# A minibinder for a tail assembly chaperone, side chain by side chain

The target is a tail assembly chaperone. Its binding site is largely helical, with phenylalanine, leucine and methionine side chains lying among polar and charged ones, and loops contributing as well.

Target sequence: MALEKFHWRLKGAPKTKEIILPRFGQIPGGIFRKLRKADELEQFYGLLETLLEKKMCTEKALELIDELTLEQQMDLMLAWQKDSEMEGGGPES

The starting design is a 92-residue minibinder: MTFEELERELEEIYRAAEEADDLEELRRLYRRLYERARNFDSERAALFAEIAKAMADNIDRYDIAFVRFWLMQLVFILKLRVRARRAREAAQ

Computed backbone of the complex, before any changes:
Amino acid sequence: MALEKFHWRLKGAPKTKEIILPRFGQIPGGIFRKLRKADELEQFYGLLETLLEKKMCTEKALELIDELTLEQQMDLMLAWQKDSEMEGGGPES
Amino acid sequence: MTFEELERELEEIYRAAEEADDLEELRRLYRRLYERARNFDSERAALFAEIAKAMADNIDRYDIAFVRFWLMQLVFILKLRVRARRAREAAQ
């Protein structure tokens, strides 16, 4: 079990609305290669669906993300990218 | 640079990132993004520029598929912000 996960919630949202995703560096590179040819939105949603399929996130996480506006989803994506850069080491292998 | 010109440049960066096959080409694209983002919107532009610069400076630490994905998503997010800004200006 990965102990270091990305935790995010919409500003002002209660802890029960917290979205938990693997840190970007923990995601196998093959997933990103598979998504290269998808359009912009499919890359994001395809990543999330693949993470669910591989049991790297929960159905609740996707349900919570689905409740966000597109702008809020982009804020999540920016925060997720920033979290990965703050580790300074990049993705594993 | 106008918002229309910026949006067109972002489309060019996106397509180049999709086709890029080496990290140095992707580094140059992150630096182009950095230069364009830093002048767009004070608060969000600073965040975009910070992310783009950090990636360009540290690109050798990352897998190329991850780097490409990240760049394409960052450009997409900024492009949506530019389109929203253009729409607000057109409505005034």

The binder's helix 4 supplies much of the interface, meeting target residues that include Phe24, Phe32, Gln43, Met74 and Met77. Binder helix 3 lies by the target's Leu78 and Lys82, while helix 1 and the following loop reach the target's Arg36 and Glu40.

All structures here are computed, and the effect of each mutation is inferred from those predictions rather than measured. Each mutant is built from, and compared with, the best design so far, which we call the template.

## Helices 3 and 4 and the loop between them

Q: Could you tell me whether Leu47 to Phe, together with Tyr62 to Asn, improves this binder's predicted affinity?

A: No, predicted affinity drops. In the template, binder Leu47 rests against the target's Leu78, and binder Tyr62, in the loop, only grazes the target's Glu85. The mutant cannot be placed reliably on the target, so its contacts are unknown. A rigid ring may fit poorly where leucine sits on helix 3, but the loop mutation could equally be responsible.

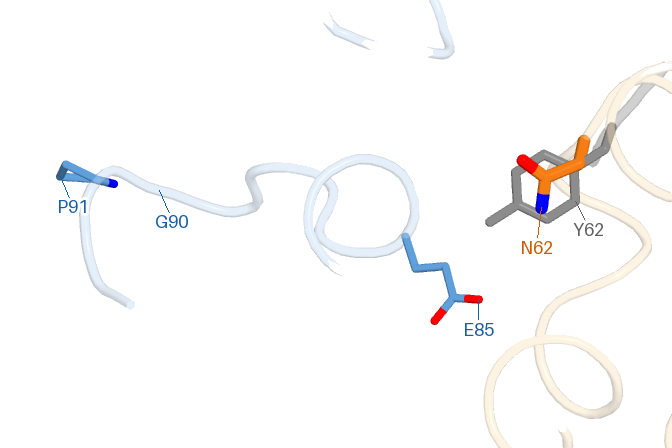
Binder Tyr62 to Asn near target Glu85, Gly90 and Pro91, with the old side chain in gray, the new one in orange and target residues in blue. Dashes in these pictures mark polar contacts in a single prediction; some don't hold up in repeat predictions, and the text doesn't count them.

Q: What impact do Arg68 to Lys and Phe69 to Trp have on modelled binding strength?

A: Modelled binding strength decreases. On binder helix 4, Arg68 lies against the target's Arg36 despite their like charges, and Phe69 nestles among target Phe32, Gln43, Leu47 and Met77. Lysine keeps the positive charge, while tryptophan may be too bulky for that space. With paired mutations and no dependable structure, this remains an inference.

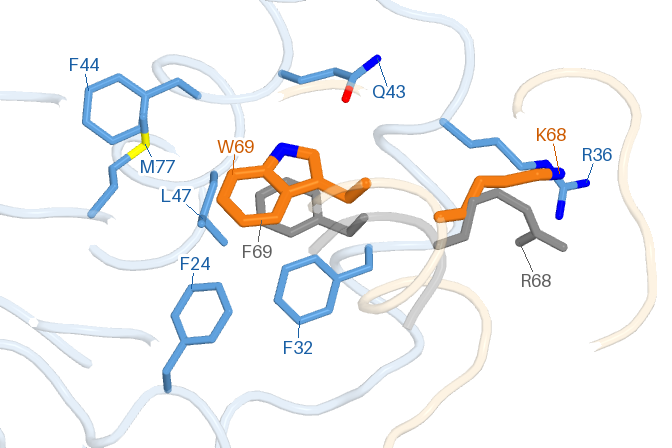
Binder Arg68 to Lys and Phe69 to Trp, with target residues including Phe32, Arg36, Gln43 and Leu47.

Q: What happens to binding if we go with Arg68 to Asn and Arg81 to Lys?

A: It is predicted to weaken. Asparagine removes the positive charge beside the target's Arg36, which might seem helpful. However, binder Arg81, farther along helix 4, forms salt bridges with target Glu71 and Asp75, and lysine may not span them as arginine's broad tip does. The mutant's placement is uncertain, and neither mutation can be singled out.

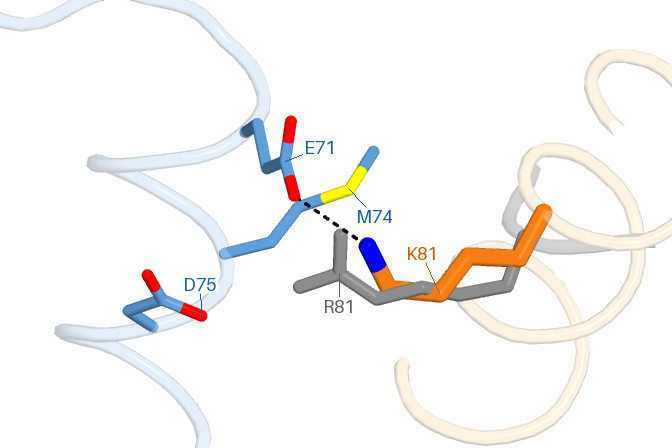
Binder Arg81 to Lys beside target Glu71, Met74 and Asp75.

Q: Would Ala65 to Asp with Phe66 to Glu be a gain or a loss for binding?

A: A predicted gain, and this mutant becomes the template. Both helix 4 positions keep their neighbours: Asp65 touches target Phe32 and Arg33, and Glu66 touches target Phe24 and Phe32. The contacts alone therefore do not explain the result. Added negative charge plausibly suits a target stretch rich in arginine and lysine, though we cannot divide the credit between the mutations.

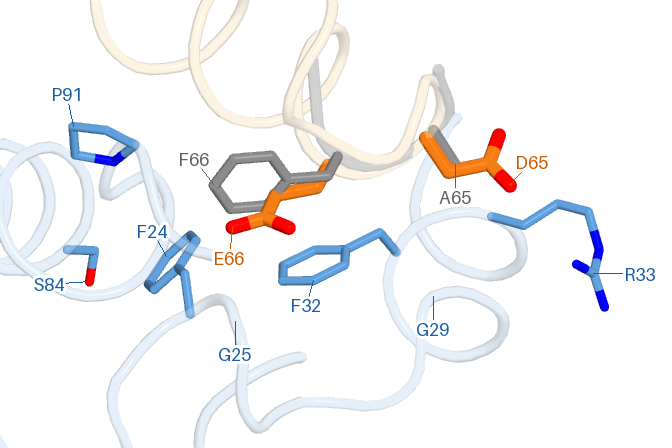
Binder Ala65 to Asp and Phe66 to Glu, with target residues including Phe24, Phe32 and Arg33.

## Around the target's Phe32, Arg36 and Glu40

Q: Can you say whether Asp21 to Gln improves the binder's computed affinity?

A: No, computed affinity falls. Binder Asp21, in the loop after helix 1, makes a salt bridge with the target's Arg36. Neutral glutamine holds no lasting contact with the target, so the missing charge pair is the likely cost.

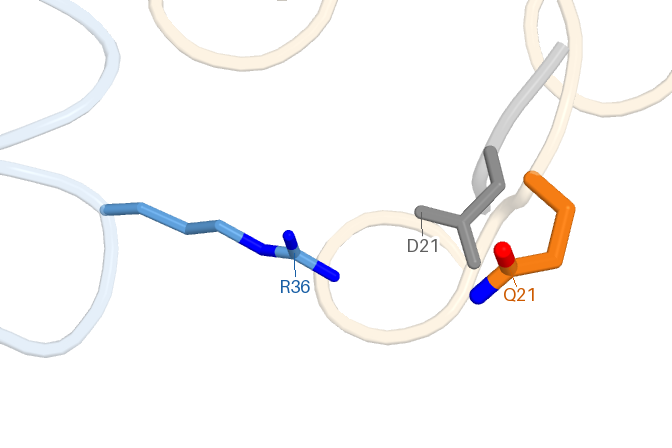
Binder Asp21 to Gln near target Arg36.

Q: How do Phe69 to Gln and Trp70 to Asn affect predicted binding strength?

A: Predicted binding strength decreases sharply. In this template, binder Phe69 meets target Phe32, Gln43 and Leu47, while binder Trp70 meets target Phe24, Met77, Trp80 and Gln81. Exchanging both helix 4 rings for smaller amides probably leaves nonpolar surface poorly covered. No trustworthy complex emerges, and this pair cannot tell us whether both rings matter.

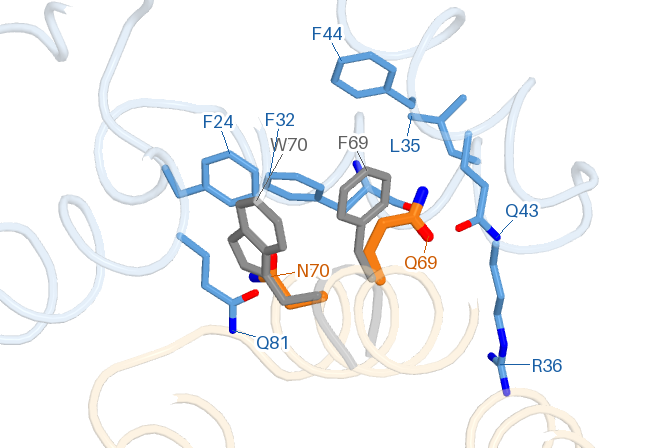
Binder Phe69 to Gln and Trp70 to Asn, laid onto the template's pose near target Phe24, Phe32, Gln43 and Gln81.

Q: What becomes of binding with Arg61 to Ser and Arg68 to Tyr?

A: It gets weaker in the prediction. Binder Arg61, on helix 3, has no stable partner, and serine merely brushes the target's Gly88. Tyr68 stays against the target's Arg36 without the like charge. Binder Asp65 gains a salt bridge to Arg36, and binder Leu74 reaches target Gln81.

Against that, Arg36 loses its salt bridge with binder Asp21 and its hydrogen bond to the backbone of binder Glu18, while binder Gln73 loses its bond to target Gln43. Relieving an apparent repulsion can evidently come with costs elsewhere, although either mutation could cause them.

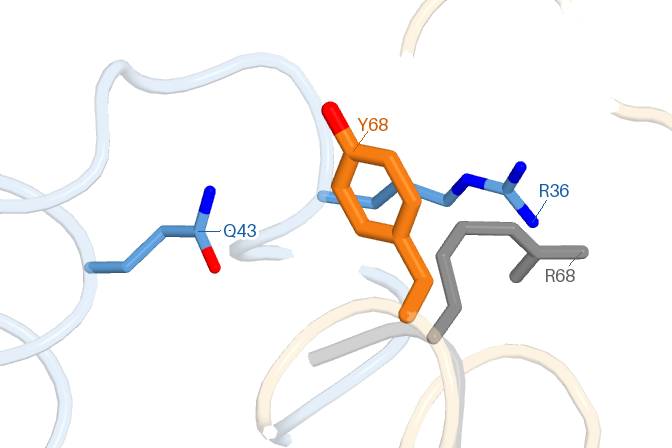
Binder Arg68 to Tyr beside target Arg36 and Gln43.

Q: Is Tyr14 to Arg a gain or a loss for binding?

A: A computed gain, and Arg14 joins the template. On binder helix 1, tyrosine simply leans on the target's Glu40. Arginine preserves that contact and adds a salt bridge to it. Binder Lys79 gives up its own bridge to Glu40, suggesting that position 14 is the better place from which to pair with this acid.

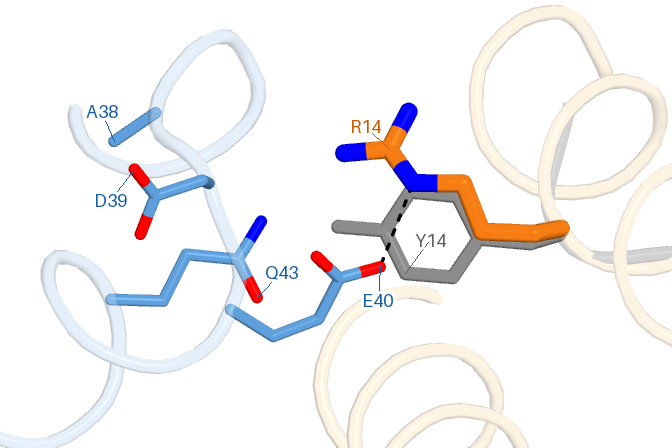
Binder Tyr14 to Arg with target Ala38, Asp39, Glu40 and Gln43.

Q: Would you tell me whether Phe69 to Val improves predicted affinity?

A: No, predicted affinity drops steeply. Here the binder ring that touches target Phe32, Gln43 and Leu47 is changed alone, and the binder no longer settles convincingly on the target. Valine is hydrophobic but probably too short to fill the space, and its branching near the backbone is less favorable in a helix.

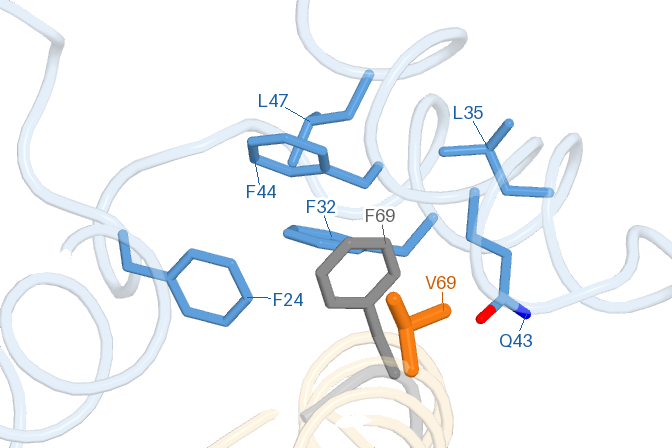
Binder Phe69 to Val among target Phe24, Phe32, Leu35, Gln43, Phe44 and Leu47.

Q: What is the effect of Glu18 to Val on computed binding strength?

A: Computed binding strength decreases. This helix 1 residue bonds to the target's Arg36 through its backbone, and valine does so too. The differences appear elsewhere: binder Trp70 trades target Met77 and Trp80 for Ser84 and Glu85, and binder Arg61 meets target Gly89. Losing an acid near the target's Arg36 and Lys37 may matter, but the local contacts do not settle it.

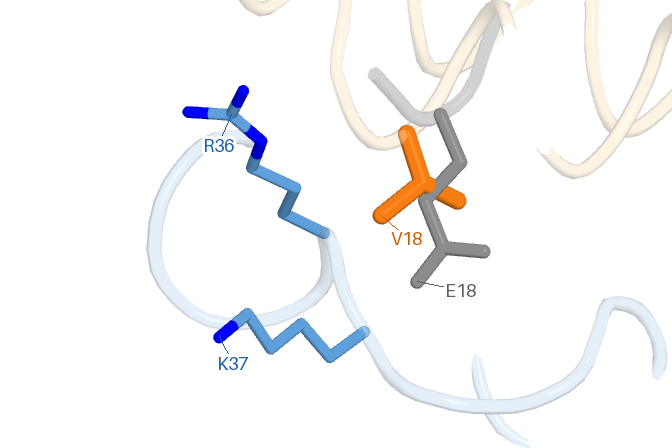
Binder Glu18 to Val next to target Arg36 and Lys37.

## The middle of helix 4 and its neighbours on helix 3

Q: What happens to binding if we take Phe76 to Tyr?

A: It is predicted to become much weaker. Binder Phe76 sits against the target's Glu40 and Leu41. Tyrosine adds only a hydroxyl, yet the mutant has no well-defined binding position. Perhaps there is no room for that group, or it would be buried without a hydrogen-bond partner.

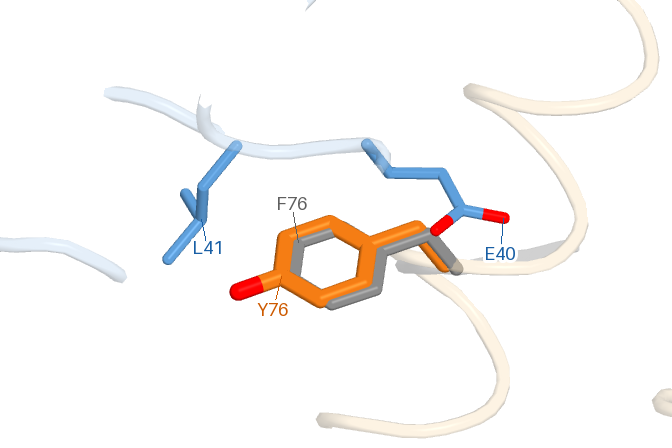
Binder Phe76 to Tyr, laid onto the template's pose beside target Glu40 and Leu41.

Q: Would Ile51 to Tyr plus Gln73 to Gly count as a gain or a loss?

A: A large predicted loss. Binder Ile51, on helix 3, contacts target Leu78, Gln81 and Lys82. Binder Gln73 hydrogen-bonds to the target's Gln43 and Glu40 backbone while touching its Met77. Tyrosine may crowd the interface, whereas glycine removes the bonding side chain and tends to loosen helices. The modelled complex is too uncertain to favor either explanation.

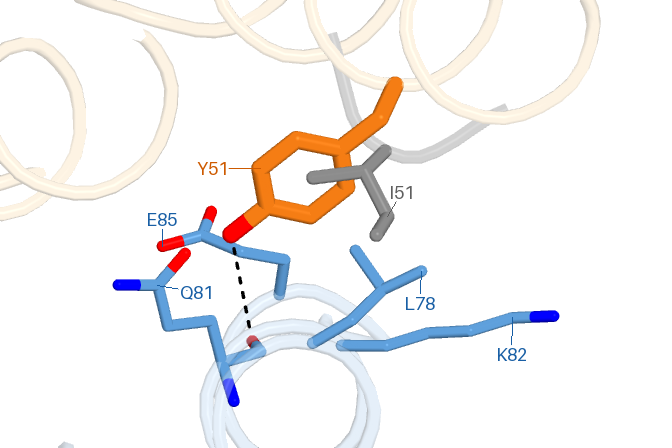
Binder Ile51 to Tyr with target Leu78, Gln81, Lys82 and Glu85.

Q: May I ask whether Trp70 to Arg improves modelled affinity?

A: Yes, modelled affinity improves greatly, and this mutant is the new template. Binder Trp70 lies against target Phe24, Met77, Trp80 and Gln81. Arginine retains Phe24 and Gln81 as neighbours and forms hydrogen bonds with Gln81, including to its backbone. Its long stem and polar tip appear to suit this mixed surface.

Elsewhere, binder Glu18 gains a salt bridge with target Lys37, and binder Tyr62 bonds to the backbone of target Met86, while binder Met55 parts from target Glu85. Some of the benefit may thus come from better seating overall.

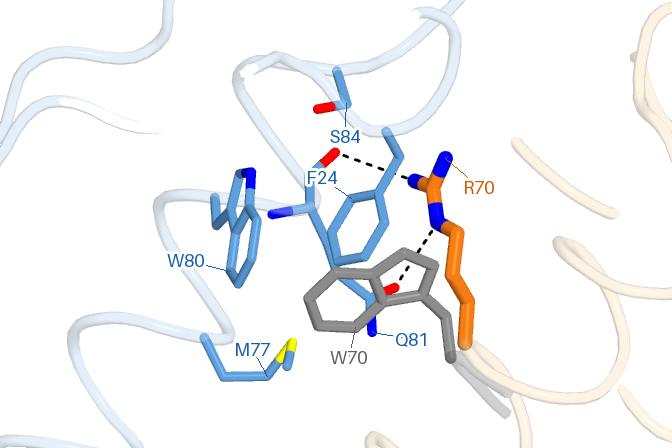
Binder Trp70 to Arg among target Phe24, Met77, Trp80, Gln81 and Ser84.

Q: How does Gln73 to Ser change expected binding strength?

A: Expected binding strength decreases greatly. Serine hydrogen-bonds to the target's Gln81, but gives up glutamine's bonds to target Glu40 and Gln43 and its contact with Met77. Binder Lys79 regains its bridge to Glu40, while binder Leu47 leaves target Lys82. Serine is polar but seemingly lacks the reach this position needs.

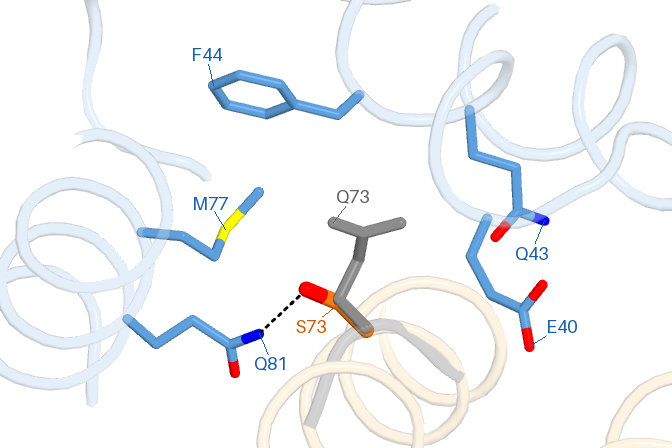
Binder Gln73 to Ser with target Glu40, Gln43, Phe44, Met77 and Gln81.

Q: And what happens to binding with Gln73 to Ala?

A: Predicted binding gets weaker. Alanine still touches the target's Met77 but cannot make glutamine's hydrogen bonds. Binder Lys79 again pairs with target Glu40, and binder Arg44 loses its bridge to target Glu71. The setback is milder than with serine, perhaps because alanine preserves the nonpolar contact and favors a helix.

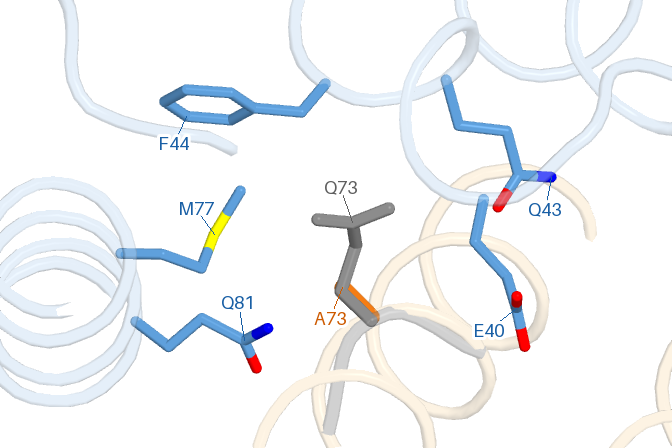
Binder Gln73 to Ala near target Glu40, Gln43, Phe44, Met77 and Gln81.

Q: Do Gln73 to Phe and Phe76 to Ser add up to a gain or a loss?

A: A large loss in computed binding. Binder Phe73 touches target Phe24, Gln43, Phe44, Met77 and Gln81, and its backbone bonds to Gln43, but glutamine's side-chain bonds are gone. Binder Ser76 stays by target Glu40 and bonds to Gln43, abandoning the ring's contacts with target Leu41 and Met74.

Helix 1 picks up contacts with target Arg36, Asp39 and Gln43, yet binder Arg14 loses its bridge to Glu40. Binder Arg44 also loses its bridge to target Glu71, and binder Ile51 leaves target Leu78. New contacts need not compensate for old ones, though the blame here cannot be assigned to either mutation.

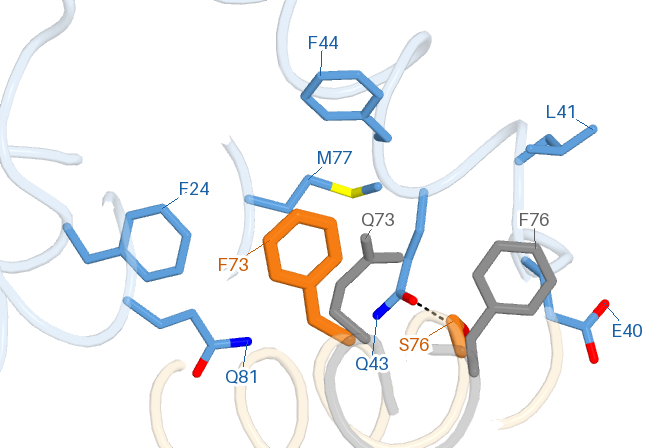
Binder Gln73 to Phe and Phe76 to Ser, with target residues including Glu40, Leu41, Gln43, Phe44 and Met77.

Q: Could you say whether Arg44 to Ser improves predicted affinity?

A: No, predicted affinity holds roughly steady, and the template keeps Arg44. This helix 3 arginine forms salt bridges with target Glu71 and Asp75, whereas serine finds no regular partner. Binder Tyr62 also loses its bond to target Met86. The contacts do not explain so little change, although surface salt bridges often contribute little because water competes for the charges.

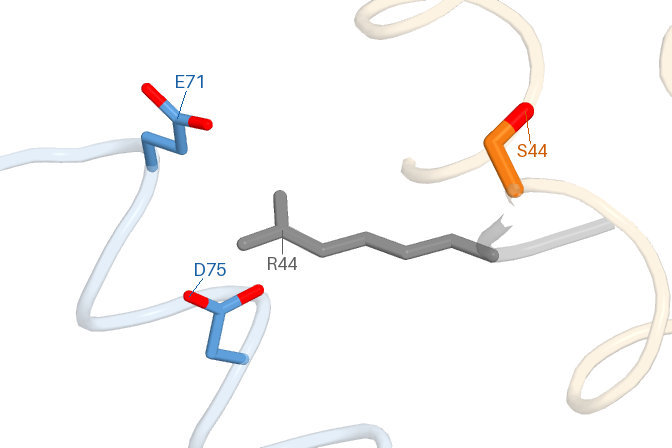
Binder Arg44 to Ser near target Glu71 and Asp75.

## The whole interface

The best design of the series carries Tyr14 to Arg, Ala65 to Asp, Phe66 to Glu and Trp70 to Arg. It is predicted to bind far better than the start, with a confidently modelled interface in which binder Asp65 also forms a salt bridge with target Arg33.

Its sequence: MTFEELERELEEIRRAAEEADDLEELRRLYRRLYERARNFDSERAALFAEIAKAMADNIDRYDIDEVRFRLMQLVFILKLRVRARRAREAAQ

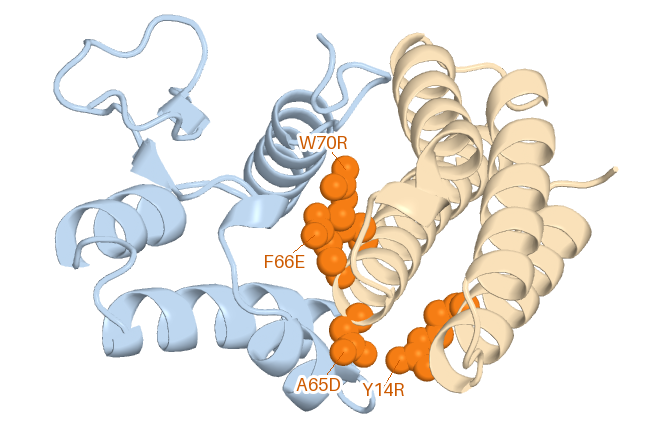
The final complex, with the target in pale blue, the binder in pale orange and side chains that differ from the start as orange spheres.

What does this target want from a binder? The predictions favor an interface carried by helix 4, with phenylalanine at 69 against the target's Phe32 and Leu47, and phenylalanine at 76 against its Leu41 and Met74. Between them, they favor long polar side chains: arginine at 70 for the target's Gln81, and glutamine at 73 for its Gln43 and Glu40 backbone.

Around that core, they favor complementary charges: binder Arg14 for the target's Glu40, acids at binder 18 and 21 for its Lys37 and Arg36, and the binder's Asp65 and Glu66, tested only as a pair, near its Phe32 and Arg33. Binder Arg44 appears dispensable. The predictions argue against shrinking Phe69 or Gln73, adding a hydroxyl to Phe76, or neutralizing the acids at 18 and 21.